Tuning a minibinder against an Aeoliella protein

The starting design is a helical minibinder of 88 residues, and the modelling cannot say with confidence how it sits on its target, a polyhydroxyalkanoic acid system protein (PHA_gran_rgn) from Aeoliella. All structures and binding effects here are computed, not measured.

Target sequence: MPQFNVSVPHYTTKEEASTKIRYLLEGISAKYSDKIKNLEQTFDGDRMQFSFKTLGMNVTGEGLVDDEYVTVKGNIPIAAMMFKGQIESTIKDSLVRLLKPPKA

Starting binder: SLDKIADEVFKLASKLIKEIAKEDSEETKEEFKMVLAGLKLALILLKIAGFDPEILKERFEKVLEGMKESGVNEEYYEEFKKIEEIFD

The predicted pose of the binder on its target:
Amino acid sequence: MPQFNVSVPHYTTKEEASTKIRYLLEGISAKYSDKIKNLEQTFDGDRMQFSFKTLGMNVTGEGLVDDEYVTVKGNIPIAAMMFKGQIESTIKDSLVRLLKPPKA
Amino acid sequence: SLDKIADEVFKLASKLIKEIAKEDSEETKEEFKMVLAGLKLALILLKIAGFDPEILKERFEKVLEGMKESGVNEEYYEEFKKIEEIFD
Repeated sequence: MPQFNVSVPHYTTKEEASTKIRYLLEGISAKYSDKIKNLEQTFDGDRMQFSFKTLGMNVTGEGLVDDEYVTVKGNIPIAAMMFKGQIESTIKDSLVRLLKPPKA
Repeated sequence: SLDKIADEVFKLASKLIKEIAKEDSEETKEEFKMVLAGLKLALILLKIAGFDPEILKERFEKVLEGMKESGVNEEYYEEFKKIEEIFD
């Protein structure tokens, strides 16, 4: 199954980055629950797992936070393989915006 | 940038639809379903990432026009048009 893998530096503590990612996923879940079916999320410290269904196809993945990076990786259906690069770039841009340092 | 990513998504979709739309076989139907699934996922992610949904809709409508002008099977056009629900 095709996989995507995106890593972005977070410029903060591992704990704060994990909190930011958790809030992002919770906000997406609340805002887009009617557009993405069967969204499930679990959080286990520095690791989060997600899955959802769109057009009858399952997307699964996980987020990992270490001292320097947030990494999001997962599986996309074969049908989405031709869009893999665009999917990865979209995730990367979203993470970069979330994780940029606040203004002084 | 999200603008460049959106351009690439719609160019790819338009190209593949033109290549697929002139054949009406079981193999072509499966390829069309794959294009729809991939496109829907990419558009949902672009919207979640903050790309302007009205611009996405506008670009999607241009793809619909191109699809109609290419003489695609009406069944494919109607299935593709349902993706507009993403922008509501």

Each trial makes one or more substitutions in the running best, which at first is this starting binder.

Q: Is the binder worse after changing isoleucine 5 to methionine, in its first helix?

A: Yes, it is predicted to bind worse. Neither version has a reliable placement on the target, so contacts cannot explain the loss. The starting design stays.

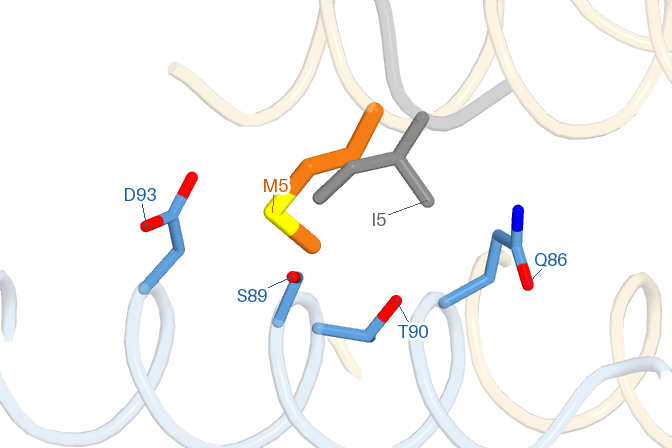
Isoleucine 5 to methionine, with the old side chain gray, the new one orange, and target Gln86, Ser89, Thr90 and Asp93 blue. Each close-up shows one of several predicted models, with close polar atoms joined by dashes; a bond that most other predictions lack is treated as absent in the text.

Q: Does changing alanine 37, glycine 38, alanine 49 and isoleucine 86 all to tyrosine improve binding?

A: No, the prediction is a regression. These bulky rings, in the binder's second and fourth helices, leave its placement uncertain. No single substitution can be blamed, and none is kept.

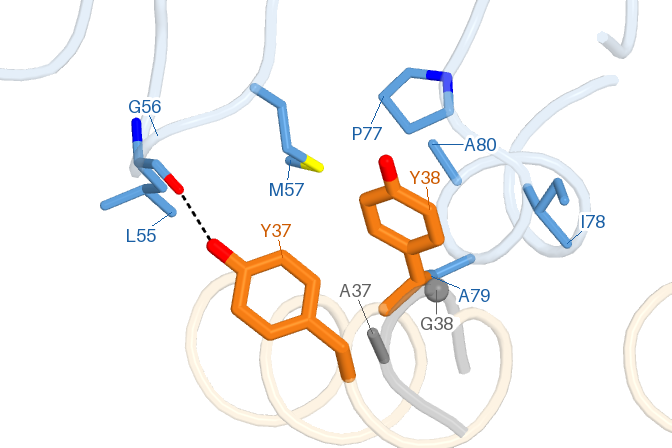
Glycine 38 and alanine 37 to tyrosine, with the old binder laid onto the new pose, near target Leu55, Met57 and Pro77 to Ala80.

Q: Would isoleucine 44 to leucine, in the second helix, be a step backward?

A: No, it is a large predicted step forward. The binder now settles into a credible position, with Leu44 against target Lys35 and Leu55. Leucine branches farther from the backbone than isoleucine, which probably suits both the helix and the fit against these side chains. This becomes the running best.

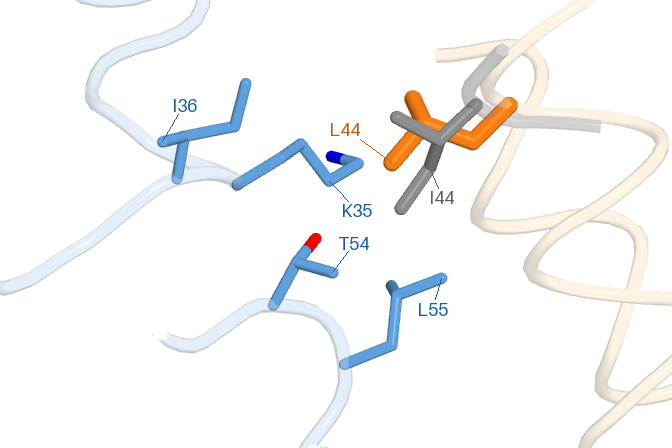
Isoleucine 44 to leucine, with target Lys35, Ile36, Thr54 and Leu55.

Q: Compared with the running best, does methionine 34 to arginine improve binding?

A: No, computed binding is on a par. Met34, in the binder's second helix, touches target Ile78 and Ala79, while arginine keeps only Ala79. The lost contact appears to matter little, and methionine stays.

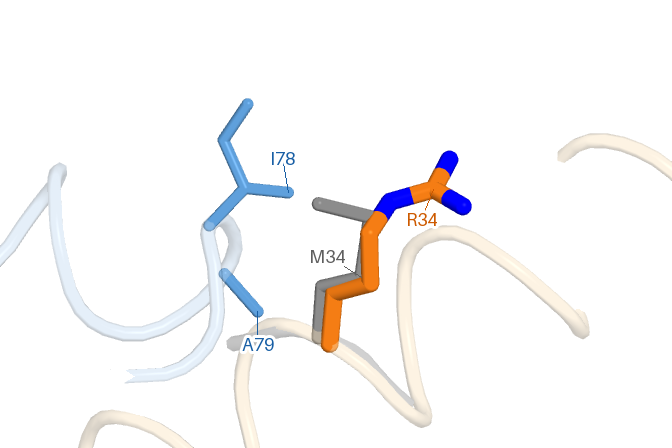
Methionine 34 to arginine, beside target Ile78 and Ala79.

Q: Is the binder worse after glycine 38 to serine?

A: Yes, it is expected to bind worse. This second-helix glycine only grazes target Ala79, Ala80 and Phe83. Serine presses against Ala80 and Phe83 and hydrogen bonds to their backbone, while binder Leu41 gains target Met57. These added contacts do not explain the decline, though the spot may be too tight for a side chain. Glycine stays.

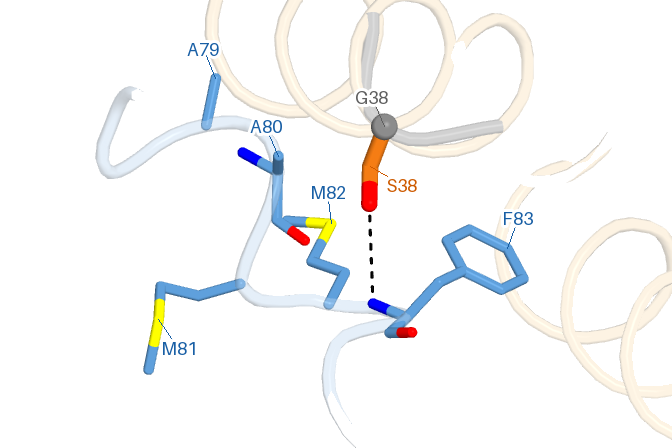
Glycine 38 to serine, with the target stretch from Ala79 to Phe83.

Q: Does valine 9 to alanine, in the first helix, represent an improvement?

A: No, modelled binding is neither better nor worse. The shorter side chain still meets target Phe83 but no longer reaches Gln86, suggesting that this contact is dispensable. Valine is retained.

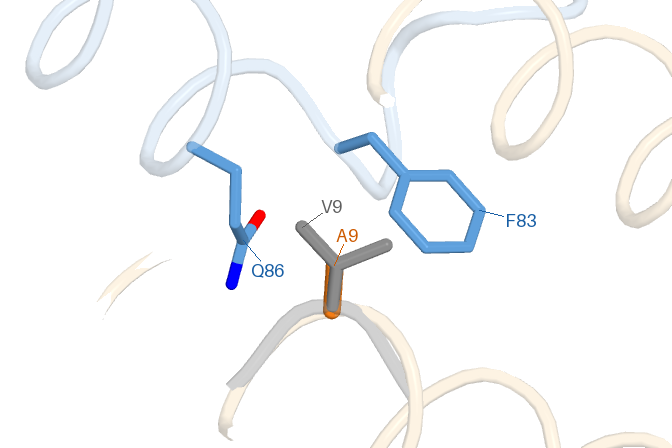
Valine 9 to alanine, near target Phe83 and Gln86.

Q: Would leucine 41 to phenylalanine, in the second helix, set the binder back?

A: No, it is a predicted step forward. Leucine touches only target Ile87, whereas the ring also reaches Thr54, Met57, Val59, Pro77 and Ala80. It seems to fill a largely hydrophobic pocket that leucine leaves partly empty. Binder Glu8 also gains target Gln86, and binder Leu45 and Leu46 meet target Thr90. This is the new running best.

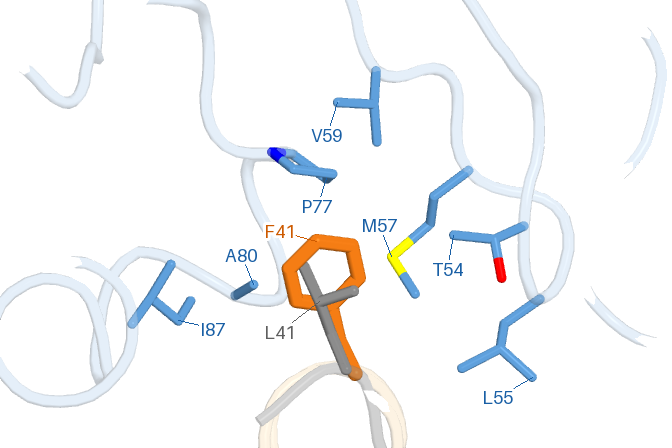
Leucine 41 to phenylalanine, among target Thr54, Leu55, Met57, Val59, Pro77, Ala80 and Ile87.

Q: Against the running best, does binding improve with leucine 2 to asparagine, glutamate 8 to arginine, leucine 16 to valine and alanine 42 to glutamate?

A: No, predicted binding declines sharply, and the binder loses its dependable placement. Beforehand, its first helix sets Leu2 against target Thr90 and Asp93, Glu8 against target Gln86, and Leu16 against target Met82. Its second helix puts Ala42 on target Phe83. A charge beside that ring is plausibly costly, but the trial cannot separate the substitutions. All are dropped.

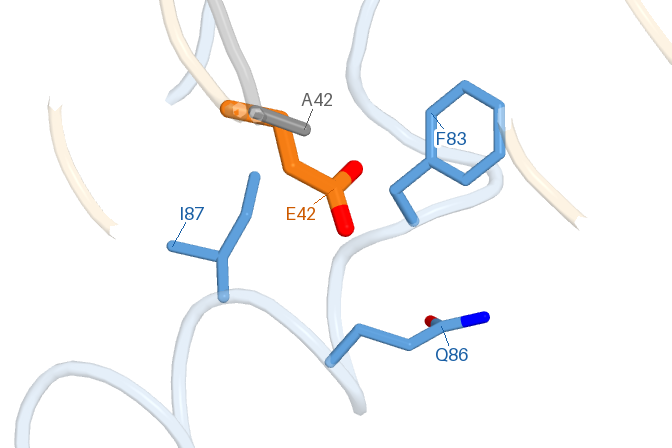
Alanine 42 to glutamate, with target Phe83, Gln86 and Ile87.

Q: Is the binder worse after aspartate 3 to glutamate, methionine 34 to glutamine, leucine 39 to phenylalanine and phenylalanine 41 to leucine?

A: Yes, it binds worse in the model. Binder Leu41 holds only Met57 and Ile87 of the target pocket. Position 34 loses target Ile78, position 39 stays on target Phe83, and position 3 makes no lasting contact either way. Contacts with target Leu55, Gln86 and Thr90 also drop away elsewhere. Given the earlier comparison at position 41, losing that ring probably contributes. The running best stands.

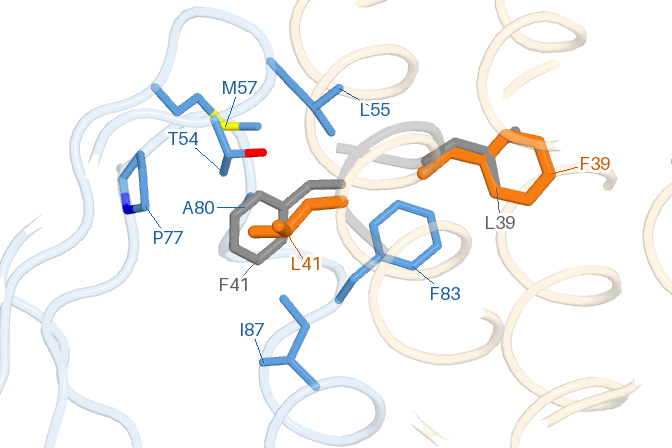
Phenylalanine 41 to leucine and leucine 39 to phenylalanine, with target residues including Met57, Phe83 and Ile87.

Q: Is it an improvement to combine leucine 12 to phenylalanine, alanine 13 to phenylalanine, phenylalanine 41 to valine and alanine 49 to glutamate?

A: No, it is a large computed regression, with no trustworthy placement. In the running best, Leu12 rests on target Phe83, Ala13 brushes it, and Ala49 makes a backbone hydrogen bond with target Arg97. The new first-helix rings may crowd Phe83 while valine underfills the pocket, though neither effect is isolated. Nothing carries forward.

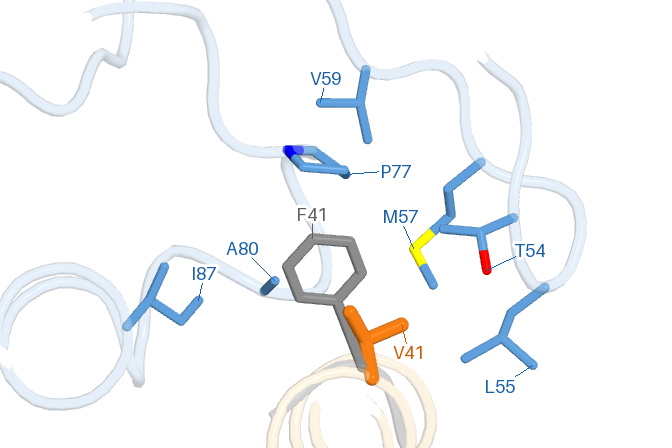
Phenylalanine 41 to valine, with the variant laid onto the earlier design's pose, near target residues including Met57, Val59, Pro77 and Ile87.

Q: Would leucine 45 to valine, in the second helix, be a step backward?

A: No, the prediction is more like standing still. Valine keeps target Thr90 and gives up target Ile87, perhaps cheaply because binder Phe41 also covers it. Leucine stays.

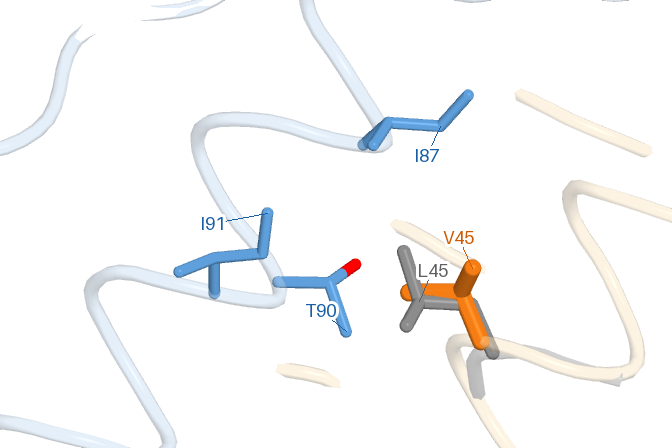
Leucine 45 to valine, beside target Ile87, Thr90 and Ile91.

Q: Compared with the running best, does binding improve with serine 14 to alanine, lysine 47 to leucine, methionine 67 to leucine and aspartate 88 to asparagine?

A: Yes, predicted binding improves. Asn88, at the binder's tail, gains a backbone hydrogen bond with target Lys35. Position 47 keeps its backbone hydrogen bond with target Tyr32 but stops leaning on that residue, which binder Leu44 now touches. Binder Met34 loses target Ala79. Positions 14 and 67, in the first and third helices, have no persistent target contact and might act through the fold. Credit cannot be divided, and all four join the running best.

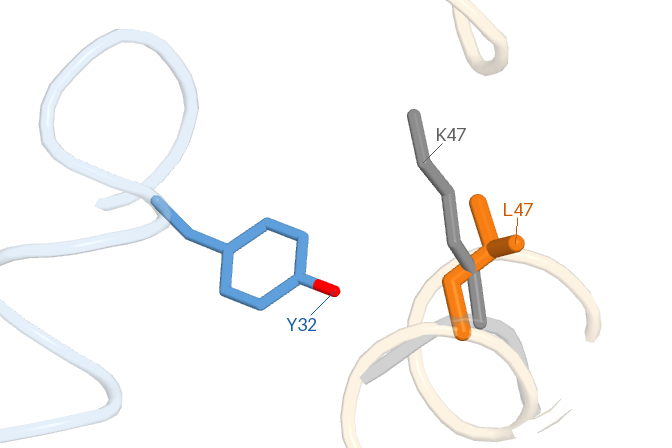
Lysine 47 to leucine, next to target Tyr32.

Q: Is the binder worse after isoleucine 48 to leucine, in the second helix?

A: No, it is expected to bind about the same. Leucine keeps target Ile28 and Tyr32 and adds Ile36, while binder Leu44 trades target Tyr32 for Thr54. Either hydrophobic shape seems adequate, and isoleucine stays.

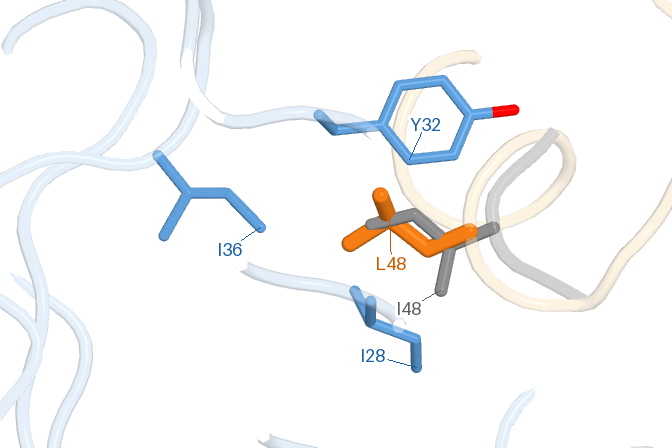
Isoleucine 48 to leucine, with target Ile28, Tyr32 and Ile36.

Q: Does glutamate 85 to glutamine, in the fourth helix, represent an improvement?

A: No, computed binding is neither better nor worse. Glutamate has no stable target contact, and glutamine merely skims target Lys35, while binder Lys40 loses target Leu55. The charge at this edge appears unimportant, and the substitution is left out.

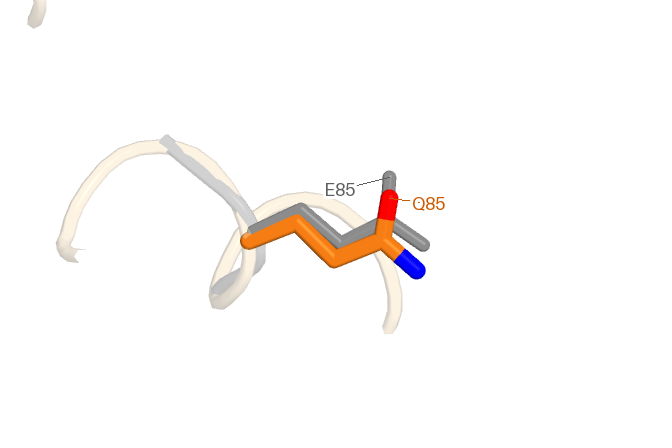
Glutamate 85 to glutamine, with no target residue close enough to draw.

Q: Would lysine 40 to glutamine, in the second helix, set the binder back?

A: No, modelled binding holds about level. Lysine lies against target Leu55, presumably using its long hydrocarbon stem, whereas glutamine hardly reaches it. Binder Leu44 also loses target Tyr32. Neither contact looks essential, and lysine stays.

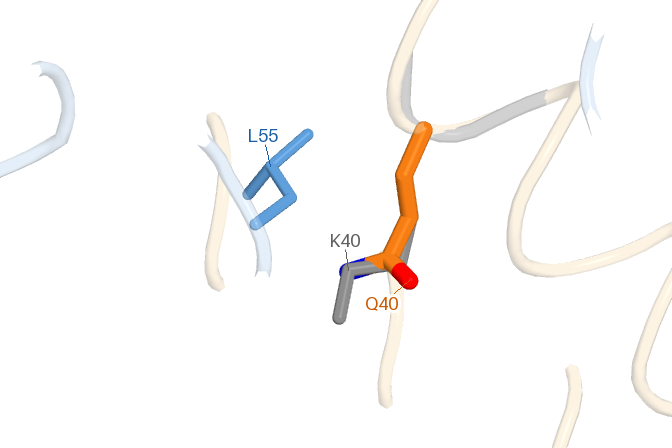
Lysine 40 to glutamine, near target Leu55.

Q: Set beside the running best, does the leucine 44 to phenylalanine version bind better?

A: No, predicted binding is on a par. The ring keeps target Tyr32, Lys35 and Leu55 and adds Ile36, and binder Met34 regains target Ala79. Leucine apparently fills this site well enough already, and it stays.

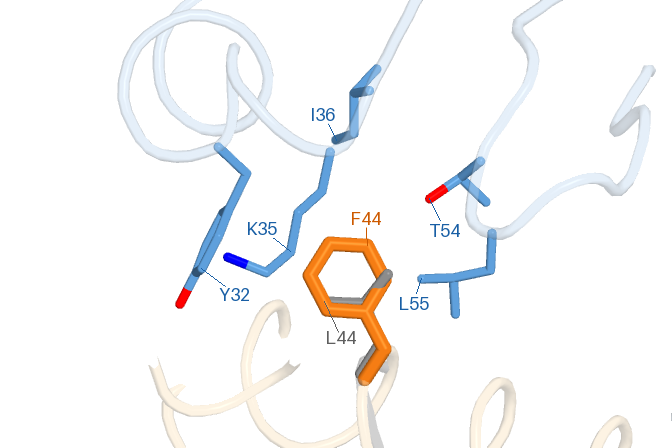
Leucine 44 to phenylalanine, among target Tyr32, Lys35, Ile36, Thr54 and Leu55.

The best design overall comes from the twelfth trial and differs from the start by Ala14, Phe41, Leu44, Leu47, Leu67 and Asn88. It has a confidently modelled interface and is predicted to bind far better than the starting design.

Final binder: SLDKIADEVFKLAAKLIKEIAKEDSEETKEEFKMVLAGLKFALLLLLIAGFDPEILKERFEKVLEGLKESGVNEEYYEEFKKIEEIFN

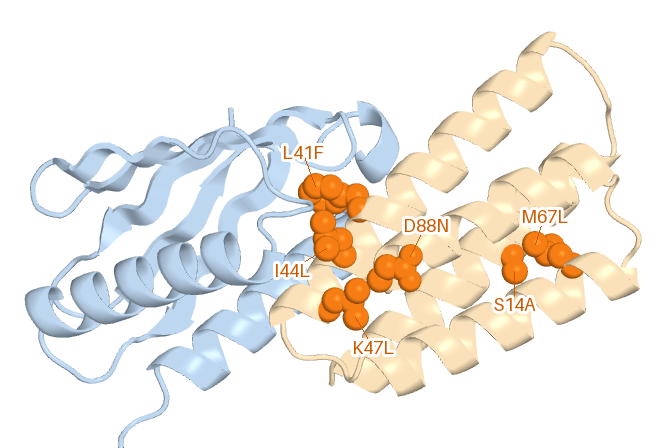
The whole final complex, with the target pale blue, the binder pale orange and side chains that differ from the start as orange spheres.

The predictions favor a hydrophobic face centred on the binder's second helix. Position 41 does best with phenylalanine, reaching into the target pocket around Met57, Val59, Pro77 and Ile87. Position 44, facing target Lys35 and Leu55, takes leucine or phenylalanine, both of which lack isoleucine's branch next to the backbone. Position 48 accepts isoleucine or leucine against target Ile28 and Tyr32. Binder Val9, Leu12, Leu39 and Ala42 give target Phe83 nonpolar surroundings, and backbone hydrogen bonds link binder positions 47, 49 and 88 to target Tyr32, Arg97 and Lys35 respectively.

The predictions argue against shrinking Phe41, returning to isoleucine at 44 or enlarging Gly38. Charge or extra bulk around target Phe83 is also suspect, though that evidence comes from combined substitutions. Binder positions 9, 34, 40, 45 and 85 tolerate the single substitutions tried, and extra contacts alone are no guarantee of better predicted binding.